# Side-chain replacements in a nanobody against a bacterial DUF411 domain-containing protein

The target is a bacterial DUF411 domain-containing protein: MHVYKTETCGCCSLWVEHMEAAGFEVTVENLSNADLMALKERHGIPLELTSCHTALAGGYVFEGHIPAQSVKSFLEDSPEVAGLAVPGMPLGSPGMEHPRPQPYDVIAFDGKGNRTVFAHIDPR

The starting nanobody, numbered sequentially rather than by an antibody scheme: EVQLVESGGGLVQPGGSLRLSCAASGSIFGFTNMAWYRQAPGKGRELVAGIVVYFMTMYADSVKGRFTISRDNAKNTLYLQMNSLRPEDTAVYYCAFYDFGSSTGSVKDYWGQGTLVTVSS

The predicted pose of the binder on its target:
């Protein structure tokens, strides 16, 4: 798994640790804000699904604070879509641990504007 | 439910400036991602500028250095300051807000009606 983030993104680094703890082999590349946004556009990540970091694995895009279990389940299924996203930085998502967590969705997207709920997560 | 209303469009000469406003009927504090899009006659809708993850700004290459996106949470308004306008900036400009509503289990899109910007001498 190759992760793109900014050098100073603390929550991105915590997400990388979450993925490593789950058994993923992770490499990291730090980009400027401008280069990271250009990379997201190049990979077809819609603005509405954009988060602070982008991971590539198995020919898929993984955008944002996705639970490692969702990534594992998705890769096992090997669906014909572009990837998964957790838009924004929901409190209680991996790397965003908080005493007042919120529910959030893991979204599958195909790069053609189609979006489906892959998983609903309630960290409360 | 949030309603969005764009304003500030109009006819302007090349090199001129306009400030677009997108007024929301409710609080915008909880929206992480929001954007301005535009659609010229006979073309697809394209991203102009966005705010993602509450604060990170992004711009299309064609507007970089000329346009500035901003938000005012106290006024529940998204702005687009457009300077050094060119004829190719002529389009209907739309604002969009994205709600990652966990209780509904889906991402919900909010769009305004659009405001026309015409850049012509």
């Amino acid at each position: 798994m190759h992760v793109y983030k900014t050098e100073t993104c603390g929550c991105c680094s915590l997400w990388v640790e979450h993925m490593e703890a789950a058994g993923f082999e992770v490499t990291v590349e730090n980009l400027s804000n401008a280069d990271l946004m250009a990379l997201k556009e190049r990979h077809g990540i819609p603005l509405e699904l954009t988060s602070c970091h982008t991971a590539l694995a198995g020919g898929y895009v993984f955008e944002g604070h996705i639970p490692a279990q969702s990534v594992k389940s998705f890769l096992e299924d090997s669906p014909e879509v572009a990837g998964l996203a957790v838009p924004g930085m929901p409190l209680g998502s991996p790397g965003m641990e908080h005493p007042r967590p919120q529910p959030y969705d893991v979204i599958a997207f195909d790069g053609k504007g189609n979006r489906t709920v892959f998983a609903h997560i309630d960290p409360r | 439910e949030v309603q969005l209303v764009e304003s500030g469009g109009g006819l302007v000469q090349p090199g001129g400036s306009l400030r677009l406003s997108c007024a929301a009927s409710g609080s915008i504090f909880g929206f992480t991602n929001m954007a301005w899009y535009r659609q010229a006659p006979g073309k697809g809708r394209e991203l102009v500028a966005g705010i993602v993850v509450y604060f990170m700004t992004m711009y299309a290459d064609s507007v970089k250095g000329r346009f500035t996106i901003s938000r005012d949470n106290a006024k529940n308004t998204l702005y687009l300051q457009m300077n050094s306008l060119r004829p190719e900036d002529t389009a209907v400009y739309y604002c969009a807000f994205y709600d990652f509503g966990s209780s509904t289990g889906s991402v919900k899109d909010y769009w305004g009606q659009g405001t026309l910007v015409t850049v012509s001498s």

All structures and binding outcomes described here are computational predictions, and none has been measured experimentally.

## CDR contacts with the target's loops and strands

For N33Y+V53Y+F100W+V107L, predicted binding is greatly reduced relative to the starting design, which serves as the first parent. In the parent, CDR1 Asn33 hydrogen-bonds to the backbone of target Leu47 and Thr50, and CDR2 Val53 rests against target Ser51, Gly88 and Met89. In CDR3, Phe100 meets target Glu48 and Pro87, and Val107 meets target Ile107. Every replacement adds bulk, so crowding is plausible, but the variant cannot be placed reliably enough to show it.

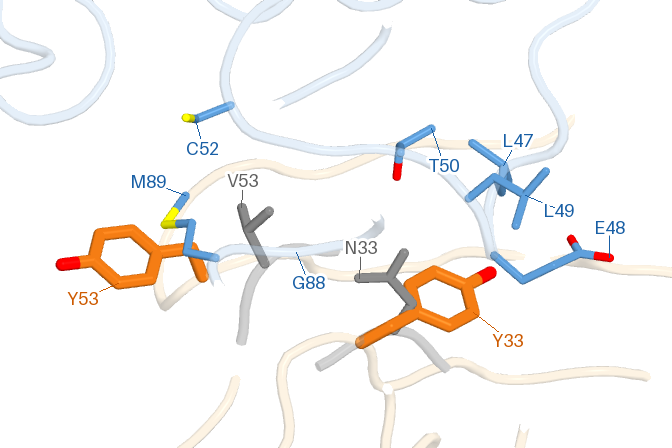
V53Y and N33Y are shown with old side chains in gray, new ones in orange and target residues, including Leu47, Thr50 and Met89, in blue. The close-ups each come from a single predicted structure, whose polar contacts are dashed; only those that persist from model to model count as bonds in the text.

T32Y+N33Q+V53T+S106R is predicted to be strongly deleterious. Besides altering binder positions 33 and 53 again, it replaces CDR1 Thr32, which lies against target Gly88, and CDR3 Ser106, whose backbone hydrogen-bonds to target Asp105. Glutamine keeps the amide of asparagine but may hold it too far out for the same bonds. No dependable binding mode emerges, so the cause remains open.

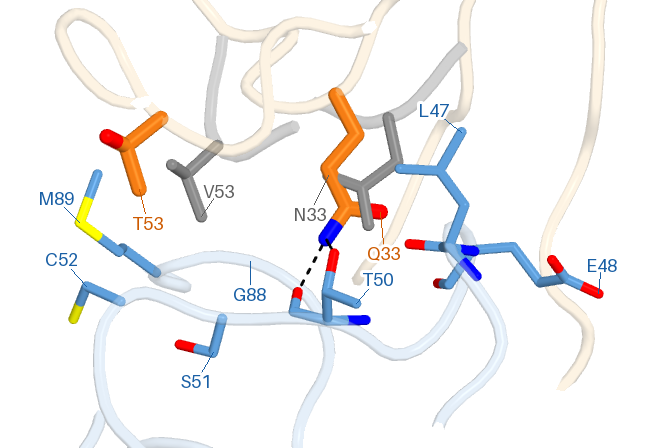
N33Q and V53T are shown near target Leu47, Thr50, Ser51 and Met89.

With V53A+M58R+G105A+S106T, predicted binding is essentially unchanged, and the parent is kept. Binder Ala53 trades the valine's contacts for one with target Cys52. CDR2 Arg58 keeps the methionine's contact with target Met37, loses target Leu47 and forms a salt bridge with Glu41 on a target helix. In CDR3, position 105 stays peripheral, and Thr106 lacks the backbone bond to target Asp105. Gains and losses may simply cancel.

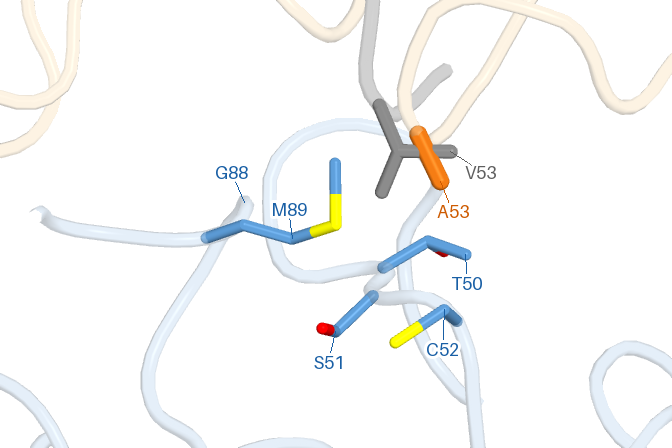
V53A is shown beside target Ser51, Cys52, Gly88 and Met89.

The predicted effect of M34F+F100R+G105Q+D109Y is strongly negative. Binder Met34 and Gly105 only graze the target in the parent, whereas Phe100 lies against target Glu48 and Pro87, and Asp109 forms a salt bridge with target Arg115. Removing both an aromatic contact and a charge pair from CDR3 could explain the loss, although the variant's position on the target is too uncertain to confirm this.

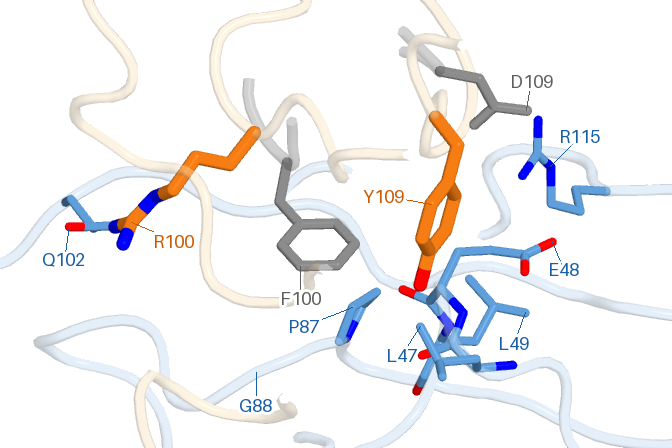
F100R and D109Y are shown near target Glu48, Pro87 and Arg115, with the variant laid onto the parent's pose.

## CDR1, CDR2 and the surface around target Leu47

F29S improves predicted binding and becomes the new parent. Neither side chain at this CDR1 position makes lasting contact with the target. The new contacts appear in CDR2, where Val53 reaches target Cys52 and Tyr54 reaches target Cys9 and Cys11. The benefit is presumably indirect, perhaps through a change in how the binder's loops settle.

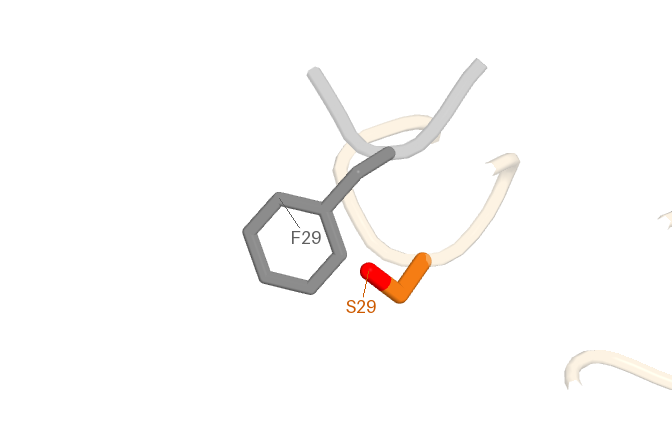
F29S is shown with no target residue close enough to be drawn.

With V52A, predicted affinity is lower. CDR2 Val52 spans target Met37, Leu47 and Thr50, whereas alanine reaches only Thr50. Binder Ala35, Leu47 and Tyr98 also lose touch with target Leu47. In this parent, the branched side chain appears to hold together a hydrophobic cluster between the target's helix and loop, and it is retained.

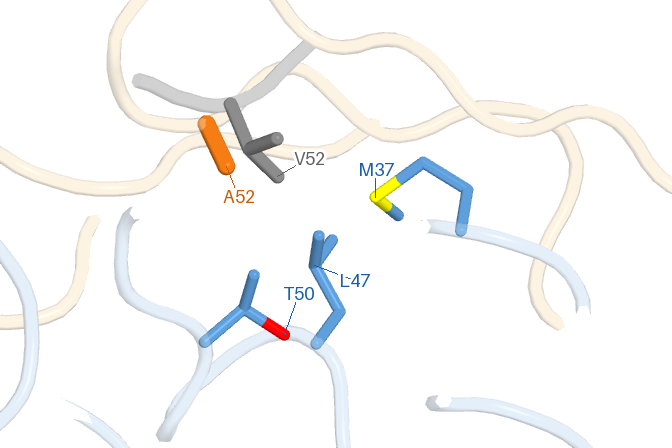
V52A is shown with target Met37, Leu47 and Thr50.

N33A makes the modelled interaction much weaker. Alanine cannot supply the side-chain hydrogen bonds that binder Asn33 makes to the backbone of target Leu47 and Thr50, and the variant has no well-defined placement. Because this is a single replacement, it suggests that the parent relies on the amide to position CDR1.

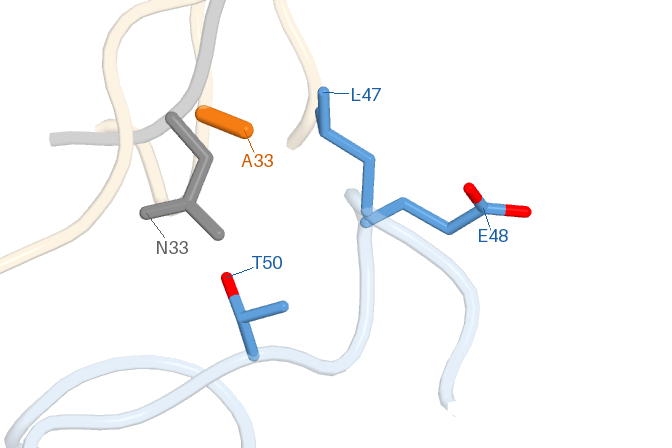
Binder replacement N33A is shown with target Leu47, Glu48 and Thr50.

T32V+M58R+S102T+V107L is predicted to be beneficial, and all four replacements are carried forward. Binder Arg58 preserves the methionine's contacts with target Met37, Glu41 and Leu47 and adds a hydrogen bond to the backbone of target Ile45. Its long aliphatic stem and polar tip seem suited to this mixed surface.

Binder Leu107 settles against target Glu48, Pro87, Ile107 and Arg115, where valine made only glancing contact. Binder Val32 and Thr102 touch little or nothing, and Phe100 loses its contact with target Glu48. Positions 58 and 107 are plausible sources of the gain, but neither is tested alone.

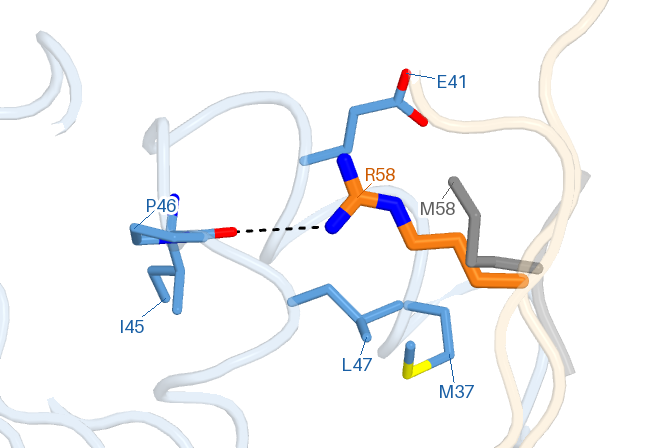
M58R is shown with target Met37, Glu41, Ile45 and Leu47.

When V52A is made in this new parent, predicted binding is again reduced. Alanine keeps target Thr50 but gives up Met37 and Leu47. Binder Met56 also loses target Met37, and CDR3 loses contacts with target Gly88 and Asp105. New hydrogen bonds, from binder Asn33 to the target Glu48 backbone and from binder Arg58 to target Thr50, apparently do not compensate.

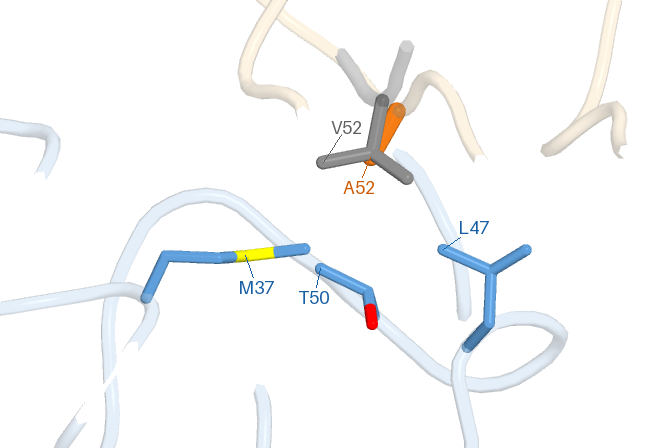
V52A is shown in the updated parent, next to target Met37, Leu47 and Thr50.

## CDR3 and the surface around target Pro87 and Asp105

T57M+F100H+G105L+S106R has a large negative predicted effect. The parent's Phe100 covers target Pro87, Gly88 and Met89, and its backbone hydrogen-bonds to target Gln102. The smaller, more polar histidine merely brushes Pro87. Binder Leu105 loses the main-chain bond that glycine makes with target Asp105, possibly because leucine allows fewer backbone conformations. Binder positions 57 and 106 stay marginal, so the contacts point toward positions 100 and 105 without separating them.

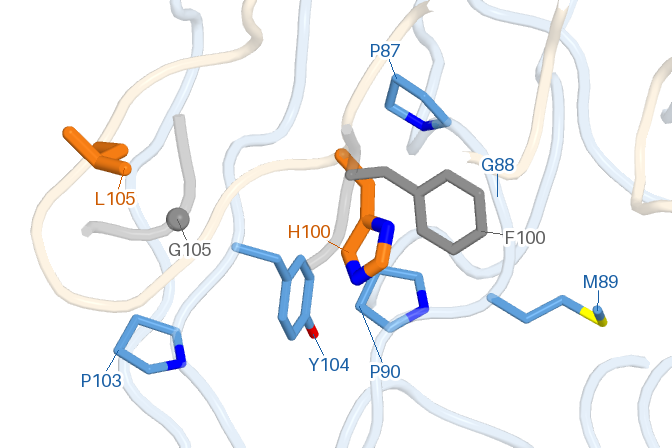
F100H and G105L are shown with target Pro87, Gly88, Met89, Pro103 and Tyr104.

For V53T+F100I+T104H+G105E, predicted affinity is far lower. The binder shifts on the target, with Thr53 retaining only target Ser51 and Ile100 only target Pro87. Binder Glu105 loses the main-chain bond to target Asp105 and brings a like charge near it, while position 104 remains peripheral. The result is consistent with a preference for a nonpolar residue at 53, a broad hydrophobic ring at 100 and glycine at 105.

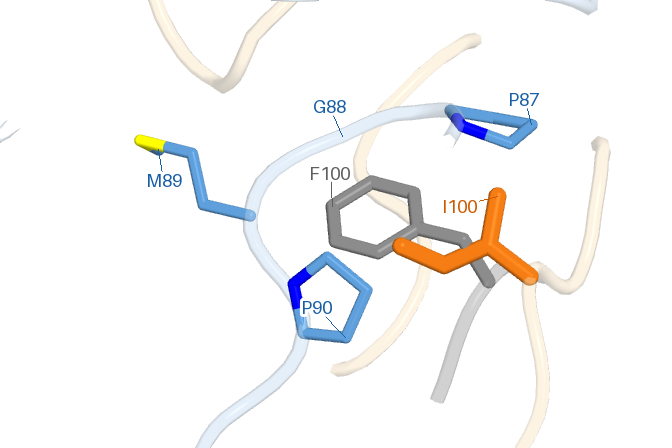
F100I is shown against target Pro87, Gly88, Met89 and Pro90.

With K108L, the modelled interaction gets stronger, and the variant becomes the parent. Neither lysine nor leucine at this CDR3 position consistently touches the target, so the contacts do not explain the gain.

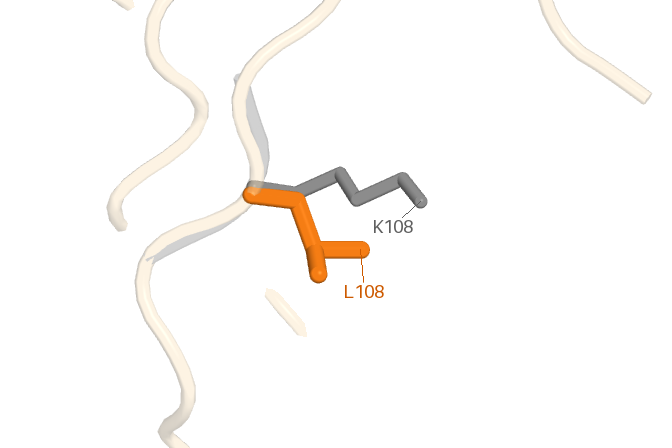
K108L is shown with no target residue within drawing distance.

## CDR2 and its neighbours at the target's helix and cysteines

N33A+V52A+Y54M+F55D raises predicted affinity, and the whole set is carried forward. Binder Ala33 exchanges a hydrogen bond to the target Thr50 backbone for nonpolar contact with target Leu47, and Ala52 again reaches only target Thr50. Binder Met54 keeps the tyrosine's contacts with target Cys9 and Cys52, trades Cys11 and Met89 for Thr6, and forms a backbone hydrogen bond to the target's Asn33. Binder position 55 stays out of contact.

Elsewhere, binder Val32 gains target Glu48 and Pro87, Val53 exchanges target Cys52 and Gly88 for Thr50, and Phe100 loses target Pro87. Both alanine replacements are predicted to be deleterious alone in earlier parents, so their effects appear to depend on context. Smaller side chains and a flexible methionine may let the loops seat differently, but no single replacement can be credited.

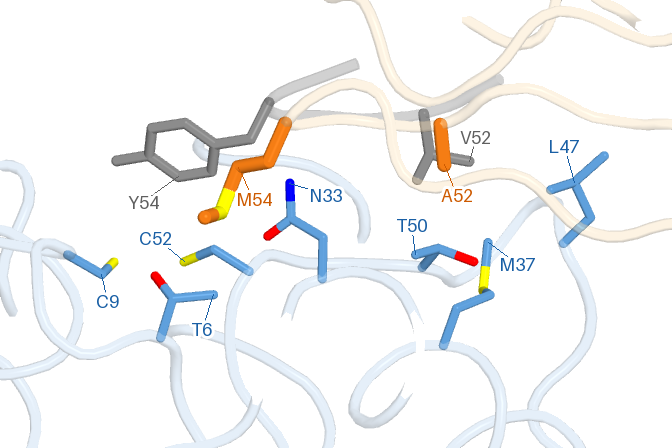
Y54M and V52A are shown with target Thr6, Cys9, Asn33, Thr50 and Cys52.

F31N is predicted to be deleterious. CDR1 Phe31 only skims target Gly88, and asparagine makes no persistent contact. However, binder Val32 loses target Glu48, and binder Phe100 and Gly101 lose contacts with target Gln102, although Arg58 gains a hydrogen bond to target Thr50. The ring may therefore support the neighbouring loops, and it is retained.

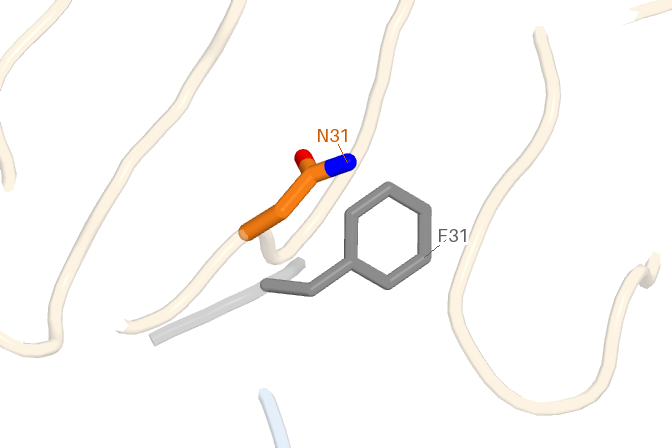
F31N is shown with no target residue near enough to appear.

V53R+T102L+G105K+S106R sharply reduces predicted binding. It puts a long, charged side chain where binder Val53 fits against target Thr50, Ser51 and Met89, and it replaces the glycine bonded to target Asp105. Binder positions 102 and 106 make only slight contact in the parent. The complex is not modelled with confidence, so crowding at position 53 is an inference, but added positive charge near target Asp105 is evidently no rescue.

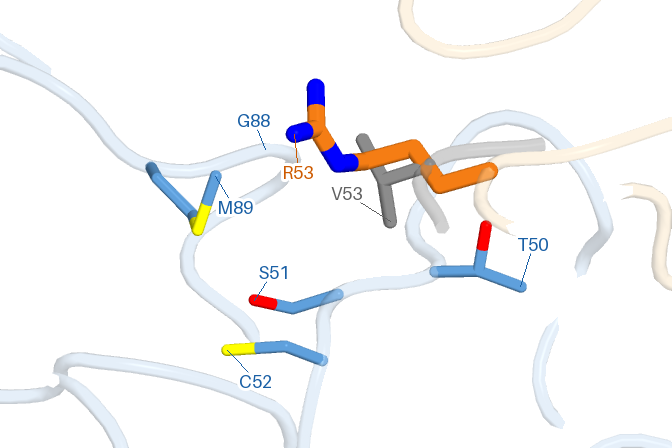
V53R is shown with target Thr50, Ser51, Cys52 and Met89.

With V32L+A52V+M56W+R58F, the modelled interaction gets much weaker. Binder Phe58 touches only target Glu41, losing the arginine's contacts with Met37 and Leu47 and its bond to the Ile45 backbone. Binder Trp56 gives up target Lys40 but reaches Thr6 and Cys52 and hydrogen-bonds to target Asn33. Binder Val52 regains target Met37 and Leu47 at the expense of Thr50, and Leu32 loses target Glu48. Binder Ala33, Val53 and Met54 also lose contacts, which suggests that the added bulk disturbs a fit built around smaller residues.

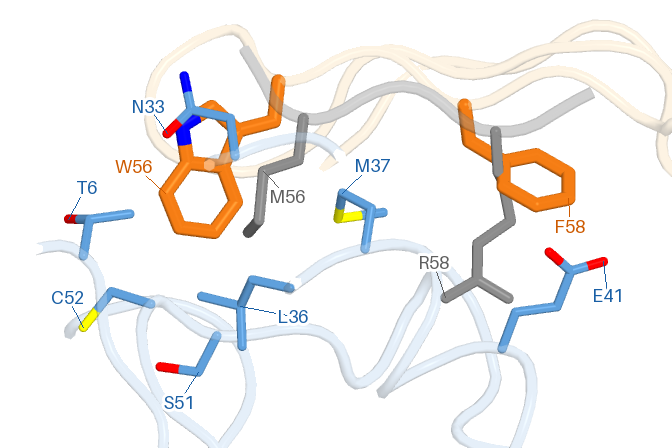
M56W and R58F are shown with target Thr6, Asn33, Leu36, Met37 and Glu41.

## The interface as a whole

The best design carries F29S+T32V+N33A+V52A+Y54M+F55D+M58R+S102T+V107L+K108L. Its predicted binding is greatly improved over the start, and its interface is modelled with confidence.

Its sequence is: EVQLVESGGGLVQPGGSLRLSCAASGSISGFVAMAWYRQAPGKGRELVAGIAVMDMTRYADSVKGRFTISRDNAKNTLYLQMNSLRPEDTAVYYCAFYDFGTSTGSLLDYWGQGTLVTVSS

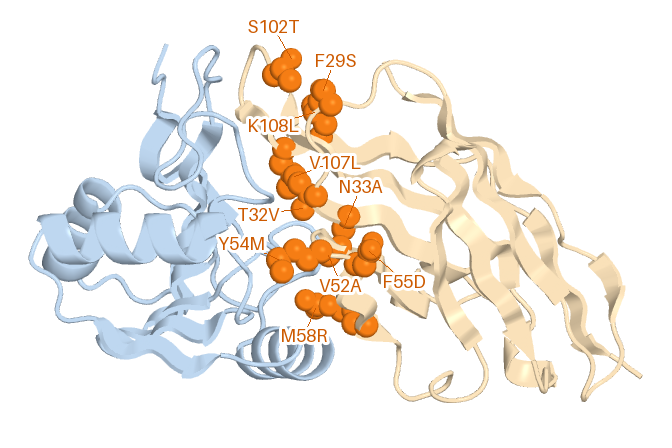
The final complex is shown with the target in pale blue, the binder in pale orange and the side chains that differ from the start as orange spheres.

The predictions favor a largely nonpolar CDR2 spread across the target's helix and adjoining loops. Compact Val53 fits at target Thr50, Ser51 and Met89, flexible Met54 at target Thr6, Cys9 and Cys52, and Met56 along the helix. Binder Arg58 combines nonpolar contact with a hydrogen bond to the target backbone. Binder positions 33 and 52 are best treated as dependent on their neighbours: asparagine and valine are preferred alongside Tyr54, and the alanines are favored only as a set with Y54M+F55D.

In CDR3, the predictions favor Phe100 near target Pro90 and Gln102, and glycines at 101 and 105 whose backbones bond to target Gln102 and Asp105. Hydrophobic Leu107 joins CDR1 Val32 against target Glu48 and Pro87, with binder Tyr98 also meeting Glu48. Binder Ser29, Phe31 and Leu108 are preferred despite little or no direct contact.

The changes to avoid, judged mostly from combined replacements, are bulky or charged residues at binder position 53, enlargement at 33, aromatic bulk at 56 and 58, loss of the phenyl ring at 100, and large side chains at 105.